# Fitting a minibinder to a universal stress protein

The surface we'll look at belongs to a universal stress protein from Desulfosarcina. The binder covered a mostly helical stretch of it, where tyrosines, prolines and a leucine lay among a lysine and several acidic side chains, along with a small polar loop nearby.

The target sequence: MKIMVCFDNSPESITALREAAQLAKAFQGDVLVVTSVAGDQQYYPKLIEPYEENLKEAQDYMEKMGISCQIKIAYRDVDSNVGEGLAEFAKEENVDKIVVGIRNRSKLGKLFLGSKAQTLLLMAHCPVVGVKKDNSEAVAPS

The starting design, a 78-residue minibinder: MRLNFRLRFRGPPGRPMPKREDFTAEDRLEMAKYALKRKGIKAADNITPEQVTIKSQGKDEDGKYYLEFSVEVDEDDQ

Folding the sequences together gives this model.
């Protein structure tokens, strides 16, 4: 089983990385950690270095957990949606499952699904696991 | 002549984007060569780092990073 994690070092993507580690253990699977970057940036190596640093830290985490892990940058068309580019990359890489962070932000007091996750759910060729950032701080006395 | 370029891009959370002073001579040269080649300018093969100036960088109101640079090229090297 090949599990792709959509990773950008956001809190929700860090939770997604941890969930992918648990899934990989359960299925004896391999992990592919992927960051989406606009394609024109690939020709400016200095601008890519921070993304590579984040991916390396994610790989180190997986290796510490004993999980086989590859890291890749998915270069998307400049005009394309991030979720669309990730779905296309996942298909090209023949992944069996995608793990993606869901934004835990509100607009006018309501939770919403970010465009990346929404597009992945609609376009991906394989199951998509959405992961929320931990909200355990929500216990109120009233 | 002086050609101006503006890049807009999203930086990764948790990492600052490179500052002007972080760009070596080699970084500036590679950046300029690509930008000139994309415009179809043959002078790209003959530029030096001294012809490349990082003019500005920052975040715009949408939270995207920008980087502005200029390249001095010979007008006859189209």
């Amino acid at each position: 089983m090949k599990i792709m994690v959509c990773f950008d070092n956001s809190p929700e993507s860090i939770t997604a990385l941890r969930e992918a580690a648990q899934l990989a253990k359960a299925f004896q699977g391999d992990v592919l950690v992927v960051t989406s970057v606009a394609g024109d940036q690939q020709y400016y190596p200095k601008l890519i270095e921070p993304y590579e640093e984040n991916l390396k830290e994610a790989q180190d985490y997986m290796e510490k957990m004993g999980i086989s892990c590859q890291i890749k940058i998915a270069y998307r068309d400049v005009d394309s949606n991030v979720g669309e580019g990730l779905a296309e990359f996942a298909k090209e890489e023949n992944v069996d499952k995608i793990v993606v962070g869901i934004r835990n932000r509100s607009k006018l007091g309501k939770l919403f699904l970010g465009s990346k996750a929404q597009t992945l759910l609609l376009m991906a060729h394989c199951p998509v696991v959405g992961v929320k950032k931990d909200n355990s701080e929500a216990v109120a006395p009233s | 002549m002086r050609l101006n370029f503006r890049l807009r891009f999203r930086g990764p959370p948790g990492r600052p984007m490179p500052k002007r002073e972080d760009f070596t001579a080699e970084d500036r040269l590679e950046m300029a060569k690509y930008a000139l080649k994309r415009k179809g300018i043959k002078a790209a093969d003959n530029i030096t780092p001294e012809q490349v100036t990082i003019k500005s960088q920052g975040k715009d109101e949408d939270g995207k990073y920008y980087l502005e640079f200029s390249v001095e090229v010979d007008e006859d090297d189209q």

All the structures and binding effects here were predicted by computer, and none came from an experiment. Each mutant was built on the best design so far, and the mutations were always in the binder.

## 1. Arg15→Glu/Met31→Tyr

With Arg15→Glu/Met31→Tyr, the binder was predicted to hold the target far less firmly than the starting design did. Arg15, in a binder loop, had formed salt bridges with target Glu53 and Glu57, while Met31, in the first helix, had rested against target Tyr44. The mutant could not be placed reliably. Repulsion between glutamates was a plausible cause, but the bulkier ring at position 31 may also have mattered.

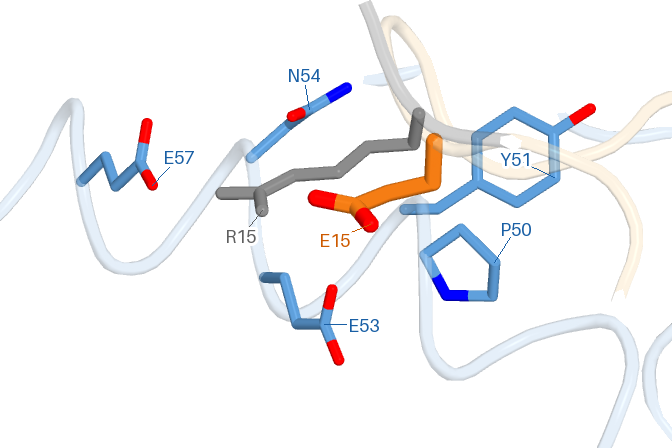
Arg15→Glu, overlaid on the earlier pose, with the old side chain gray, the new one orange, and target Pro50, Tyr51, Glu53, Asn54 and Glu57 blue. In every panel, a dashed line is a polar contact in that particular model; the text goes by what most predictions agree on, which may be fewer bonds.

## 2. Asp22→Glu

Against this target, the Asp22→Glu mutant was predicted to be about as good a binder as the best design so far. Both versions of this loop residue hydrogen-bonded to target Lys46 through the backbone, which probably explains why a longer side chain mattered so little. The mutation was not kept.

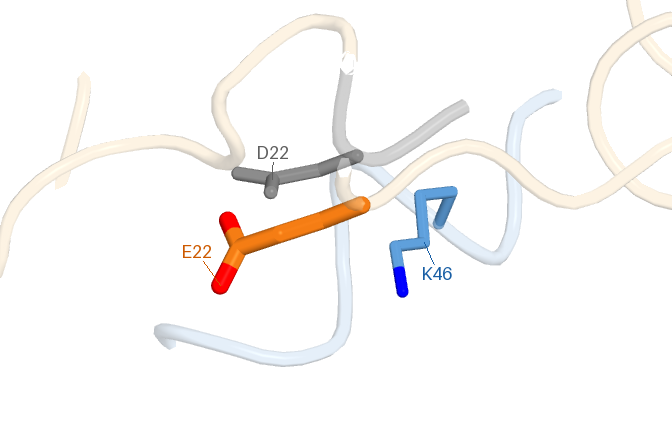
Asp22→Glu beside target Lys46.

## 3. Leu7→Arg/Arg15→Tyr/Pro18→Arg/Ala35→Leu

Note that Leu7→Arg/Arg15→Tyr/Pro18→Arg/Ala35→Leu was expected to weaken the complex greatly. Leu7, on the binder's first strand, had lain against target Tyr44, which helix residue Ala35 only grazed, and the loop's Pro18 had met target Lys46. No dependable bound structure emerged. Putting positive charge into those packing sites may have hurt, as may giving up the Arg15 salt bridges.

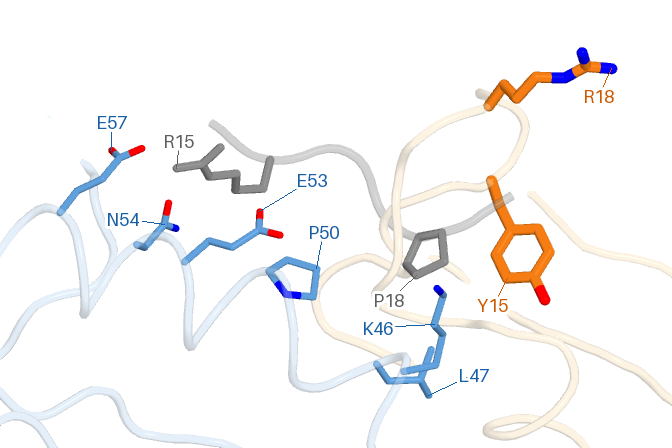
Arg15→Tyr/Pro18→Arg, overlaid on the earlier pose, with target Lys46, Pro50, Glu53 and Glu57.

## 4. Phe9→Asp/Arg10→Pro/Pro16→Lys/Pro18→Ala

As a mutant of the best design so far, Phe9→Asp/Arg10→Pro/Pro16→Lys/Pro18→Ala was a much weaker predicted binder. Phe9, on the first strand, had covered target Gln41 and Leu47, and the loop backbone at Arg10 had hydrogen-bonded to target Tyr51. Aspartate is a poor partner for leucine, and moving prolines changes how a loop bends. With the binder's placement uncertain, either explanation remained possible.

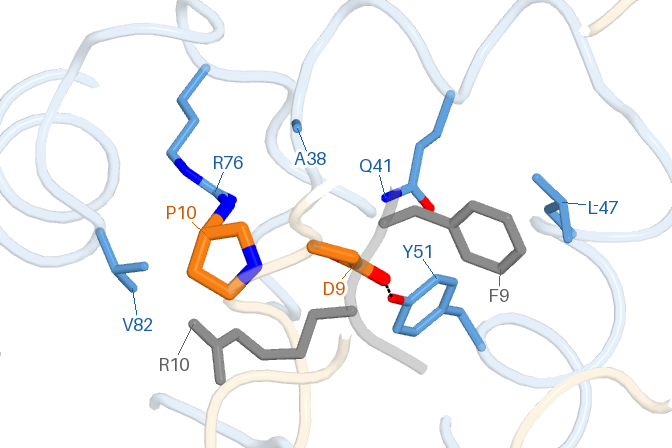
Phe9→Asp/Arg10→Pro with target Gln41, Leu47, Tyr51 and Arg76.

## 5. Arg15→Trp/Phe23→His

Let's talk about Arg15→Trp/Phe23→His. It hurt predicted binding badly, leaving no clear arrangement on the target. Tryptophan had no charge to offer target Glu53 and Glu57, and histidine was smaller and more polar than the loop phenylalanine that had leaned on target Lys46. The two effects could not be separated.

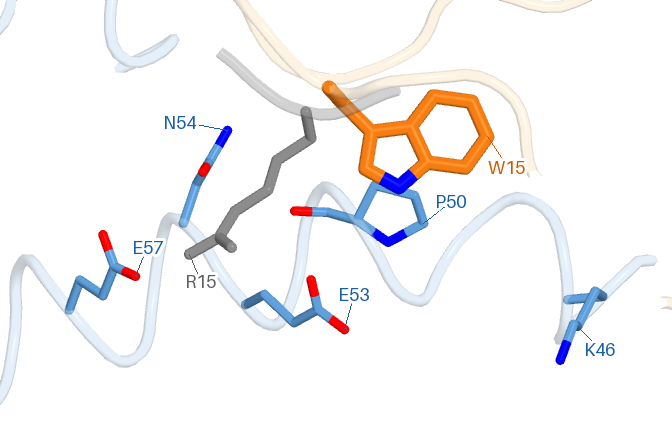
Arg15→Trp, overlaid on the earlier pose, with target Pro50, Glu53, Asn54 and Glu57.

## 6. Arg15→Val/Phe23→Leu/Asp27→Glu/Ala35→Leu

For this binder, Arg15→Val/Phe23→Leu/Asp27→Glu/Ala35→Leu severely hindered modelled binding, and the new contacts could not be trusted. Valine lacked arginine's reach and charge. Meanwhile, target Lys46 was offered different partners: leucine in place of the Phe23 ring, and a longer acid in place of Asp27, its salt-bridge partner on the binder's first helix. Any of the mutations could have contributed.

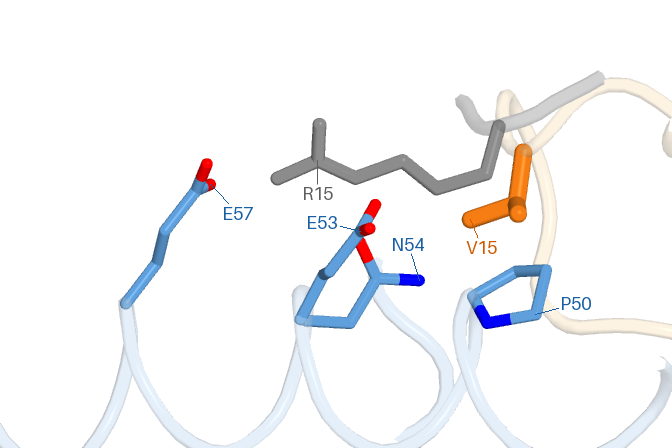
Arg15→Val, overlaid on the earlier pose, with target Pro50, Glu53, Asn54 and Glu57.

## 7. Arg10→Thr/Pro13→Leu/Arg15→Asn/Pro16→Ile

With Arg10→Thr/Pro13→Leu/Arg15→Asn/Pro16→Ile, the binder's computed hold on the target was far looser. All these mutations fell in the loop that had hydrogen-bonded to target Asn9, Tyr51 and Asn54. The mutant found no convincing fit. It had lost the Arg15 charge and the stiffness of two prolines at once, so no single mutation could be blamed.

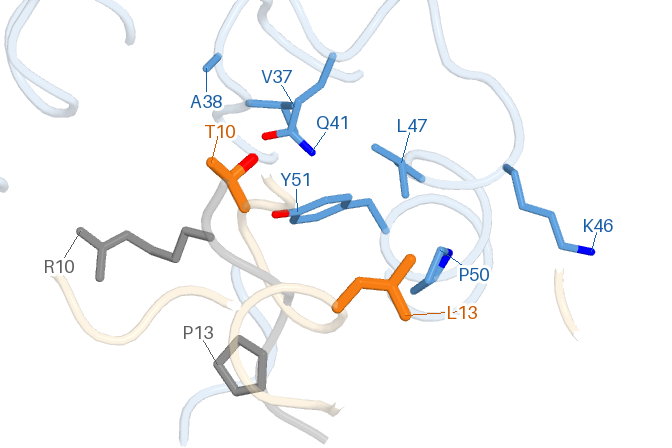
Arg10→Thr/Pro13→Leu, overlaid on the earlier pose, with target Gln41, Leu47, Pro50 and Tyr51.

## 8. Pro18→Met/Phe23→Arg

Against this target, Pro18→Met/Phe23→Arg was predicted to be a far worse binder than the best design so far, still the starting sequence. Both original loop residues had pressed against target Lys46. Arginine may have repelled that lysine, and methionine may have loosened the loop, although the modelled complex was too uncertain to say.

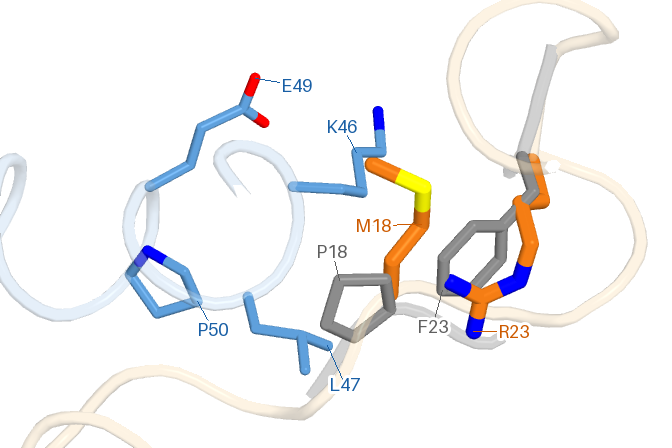
Pro18→Met/Phe23→Arg, overlaid on the earlier pose, with target Lys46, Leu47, Glu49 and Pro50.

## 9. Pro12→Ala/Pro13→Leu

Note that Pro12→Ala/Pro13→Leu was expected to strengthen the complex. In the binder's loop, Ala12 sat against target Pro50 and Tyr51, as proline had. Leu13 kept the backbone hydrogen bonds to target Asn9 and Asn54, while its packing shifted from target Asp8 to Asn9 and Ser10. Elsewhere, binder Asp27 lost its salt bridge to target Lys46.

Perhaps a less constrained loop settled more comfortably, though neither mutation could be credited alone. Both were carried forward.

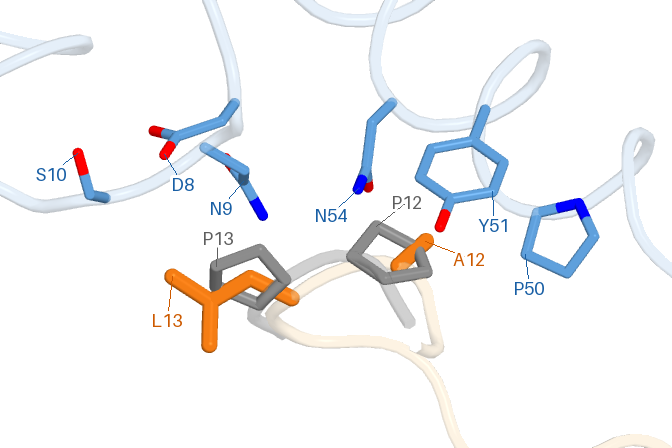
Pro12→Ala/Pro13→Leu with target Asp8, Asn9, Ser10, Pro50, Tyr51 and Asn54.

## 10. Leu7→Phe

As a mutant of that new design, Leu7→Phe was a stronger predicted binder. Leucine on the first strand had reached only target Tyr44, whereas phenylalanine also met Asp40, Gln41 and Leu47. The broad ring seemed to fill the space among them better.

Farther away, binder Pro18 gained contact with target Leu47, binder Glu30 met target Pro45, and the salt bridge from binder Asp27 returned. Phe7 joined Ala12 and Leu13 in the best design so far.

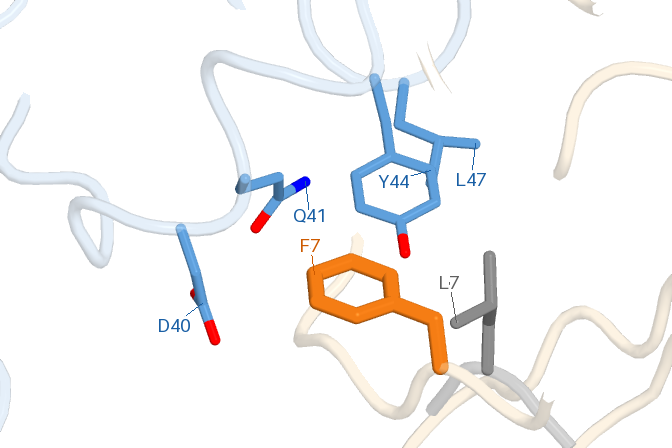
Leu7→Phe with target Asp40, Gln41, Tyr44 and Leu47.

## 11. Arg10→Glu

Let's talk about Arg10→Glu. It sharply reduced predicted binding. The loop's new glutamate formed a salt bridge with target Arg76, but its backbone hydrogen bond to target Tyr51 disappeared. Binder Phe7, Pro18 and Asp22 also lost contacts with target Gln41, Leu47 and Lys46, respectively. In this setting, the new charge pair may have drawn the binder out of position.

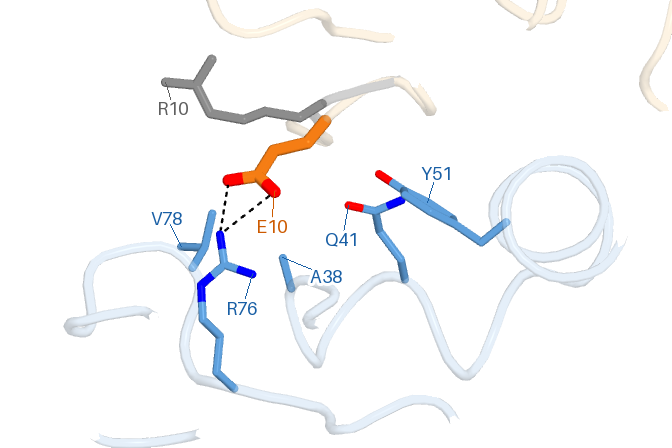
Arg10→Glu with target Gln41, Tyr51 and Arg76.

## 12. Asp27→Ser

For this binder, Asp27→Ser greatly hindered computed binding. From the first helix, aspartate had both nestled against target Lys46 and paired with its charge, despite lying near the like-charged target Glu49. The serine mutant had no well-defined placement. Any relief from repulsion was apparently outweighed by losing a good partner for the lysine.

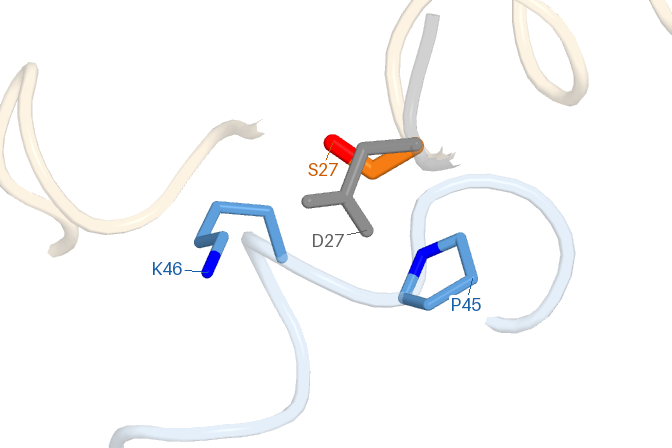
Asp27→Ser, overlaid on the earlier pose, with target Pro45 and Lys46.

## 13. Arg15→Glu

With Arg15→Glu alone, the binder was predicted to hold the target much less firmly. The loop arginine had lain along target Pro50 and Glu53, hydrogen-bonded to Asn54, and formed salt bridges with Glu53 and Glu57. Glutamate gave no reliable complex, most likely because it set an acid against an acidic patch. This time the loss could be traced to position 15 itself.

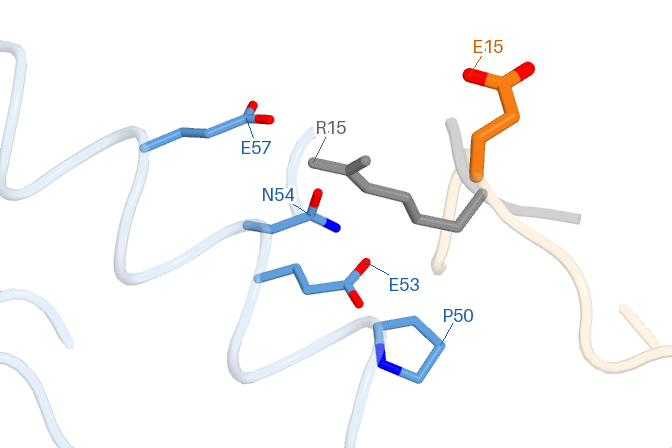
Arg15→Glu with target Pro50, Glu53, Asn54 and Glu57.

## 14. Phe9→Leu/Ala12→Lys/Asp22→Glu/Phe23→Leu

Against this target, Phe9→Leu/Ala12→Lys/Asp22→Glu/Phe23→Leu was modelled as a far worse binder than the best design so far. Both phenylalanines had touched target Leu47, and leucines may have covered it less well. Lysine also brought length and charge to the loop position facing target Pro50 and Tyr51. Asp22→Glu had been harmless earlier, so the others were likelier causes, but the mutant's contacts remained unresolved.

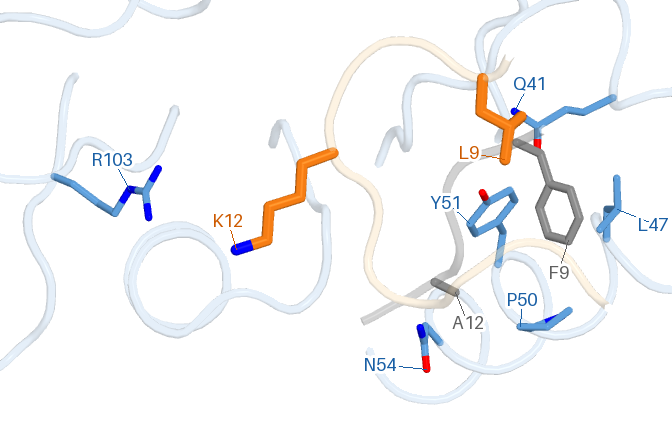
Phe9→Leu/Ala12→Lys with target Gln41, Leu47, Pro50 and Tyr51.

## 15. Phe7→Tyr

Note that Phe7→Tyr was expected to leave the complex about as strong as before. The strand's ring still met target Asp40, Gln41, Tyr44 and Leu47, and tyrosine added hydrogen bonds to Asp40 and the Gln41 backbone. Those bonds may only have repaid the cost of taking a hydroxyl out of water. Phe7 stayed.

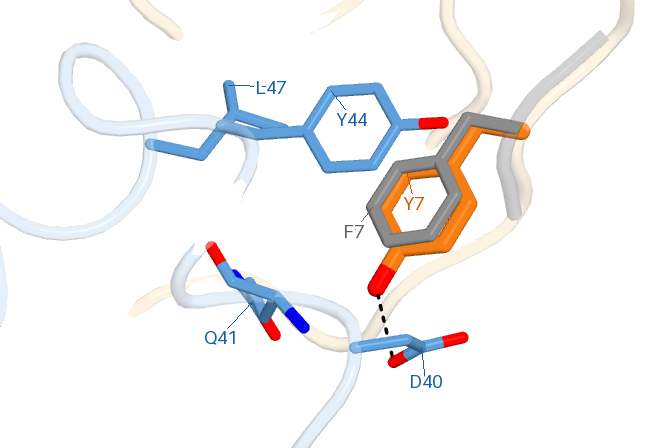
Phe7→Tyr with target Asp40, Gln41, Tyr44 and Leu47.

## 16. Asp27→Phe

As a mutant of the best design so far, Asp27→Phe was predicted to bind far more weakly. The ring reached from the helix to target Tyr44 and Lys46 but could form no salt bridge. Binder Asp22 and Phe23 lost their contacts with that lysine, and binder Leu67 parted from target Tyr44. The added bulk seemed to displace useful neighbours.

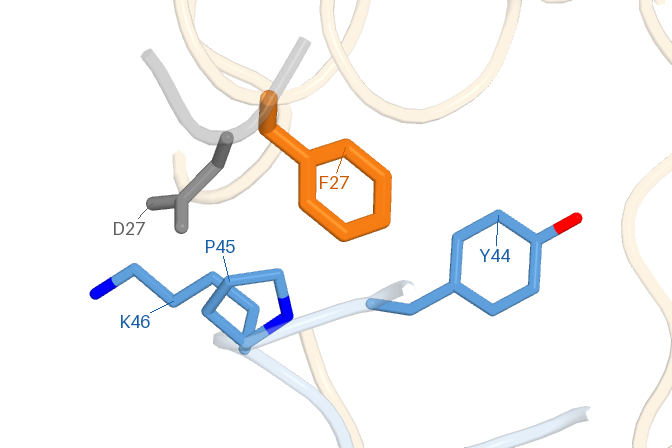
Asp27→Phe with target Tyr44, Pro45 and Lys46.

## 17. Phe7→Leu/Phe9→Tyr/Glu30→Arg/Met31→Asn

Let's talk about Phe7→Leu/Phe9→Tyr/Glu30→Arg/Met31→Asn. It hurt modelled binding severely and left the binder's position in doubt. On the strand, it undid the helpful ring at position 7 and added a hydroxyl at 9. On the helix, it reversed the charge beside target Tyr43 and Pro45 and offered target Tyr44 a short polar partner. Poorer packing around that tyrosine was one possible explanation.

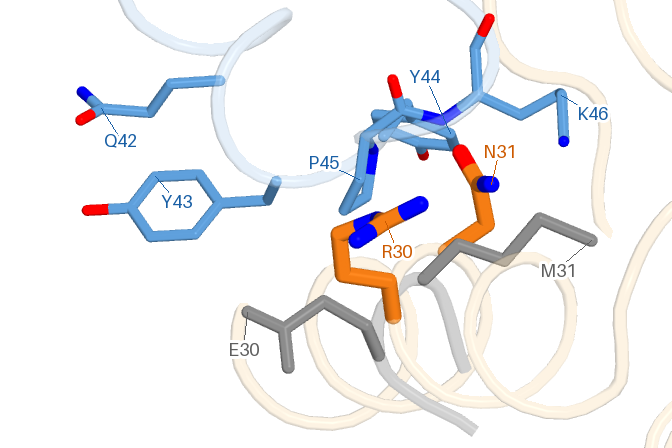
Glu30→Arg/Met31→Asn, overlaid on the earlier pose, with target Tyr43, Tyr44, Pro45 and Lys46.

## 18. Ala12→Ser

For this binder, Ala12→Ser strongly hindered predicted binding, and no trustworthy fit was found. Proline and alanine had both sat against target Pro50 and Tyr51 from this loop position, so a hydroxyl may have been unwelcome between those rings. The contacts did not explain why the loss was so large.

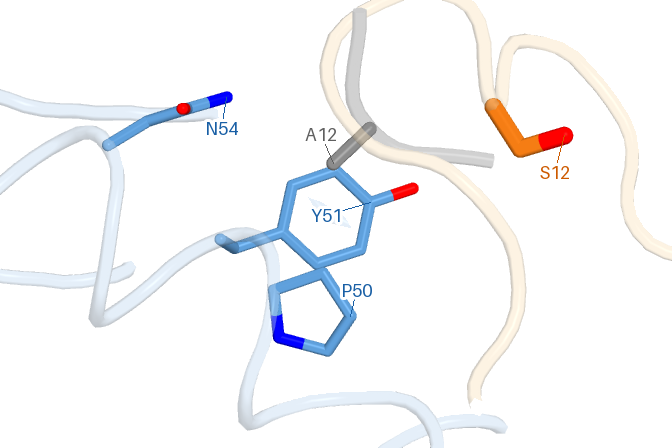
Ala12→Ser, overlaid on the earlier pose, with target Pro50, Tyr51 and Asn54.

## 19. Arg10→Glu/Asp22→Thr/Glu30→Ile/Ser56→Ala

With Arg10→Glu/Asp22→Thr/Glu30→Ile/Ser56→Ala, the binder was predicted to hold the target more firmly, and all four mutations were kept. On the helix, Ile30 met target Tyr43 and Pro45 as glutamate had, perhaps suiting their nonpolar rings better. Thr22 preserved the backbone bond to target Lys46, and binder Pro18 gained contact with target Pro50. Ala56, on the second strand, made no lasting contact.

Glu10, so damaging alone, here kept its backbone bond to target Tyr51. Its effect evidently depended on the accompanying mutations, and none of the four could be singled out for the gain.

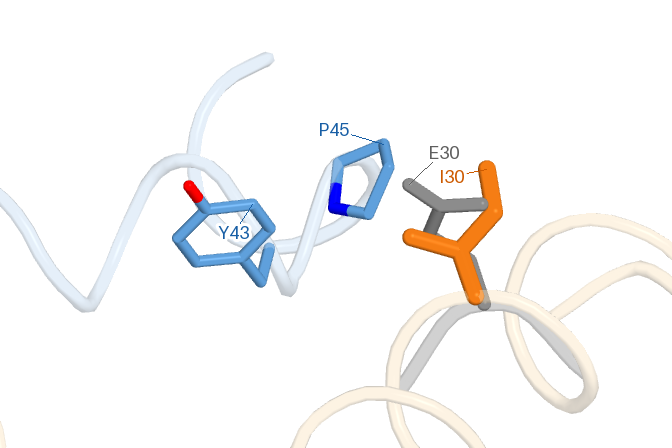
Glu30→Ile with target Tyr43 and Pro45.

## What the predictions favored

That last mutant was the best design overall, predicted to bind far better than the start. It carried Leu7→Phe/Arg10→Glu/Pro12→Ala/Pro13→Leu/Asp22→Thr/Glu30→Ile/Ser56→Ala.

Its sequence: MRLNFRFRFEGALGRPMPKRETFTAEDRLIMAKYALKRKGIKAADNITPEQVTIKAQGKDEDGKYYLEFSVEVDEDDQ

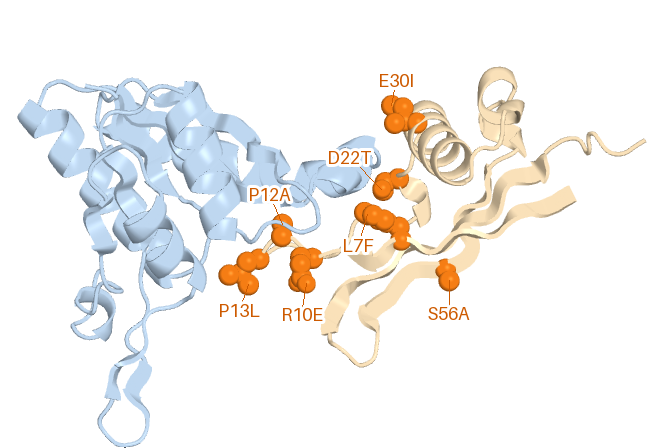
The whole final complex, with the target pale blue, the binder pale orange, and side chains that differ from the start as orange spheres.

So what did this target want? The predictions favored a largely nonpolar cover over target Tyr43, Tyr44, Pro45 and Leu47. The clearest preference was for an aromatic ring, phenylalanine or tyrosine, at binder position 7. Binder Phe9, Pro18, Phe23, Ile30, Met31, Tyr34, Leu67 and Phe69 completed that cover, although none was tested alone.

Around it, they favored matched charges: arginine at binder position 15 for target Glu53 and Glu57, and aspartate at 27 for target Lys46. In the loop, they favored a compact nonpolar residue at 12, with alanine there accompanied by leucine at 13. Binder positions 10, 13 and 22 hydrogen-bonded through their backbones, and each accepted a different side chain in designs that preserved those bonds.

The changes to avoid, by these predictions, were an acid at 15, serine or a bulky ring at 27, a polar side chain even as small as serine at 12, and any new contact bought at the expense of the surrounding interface.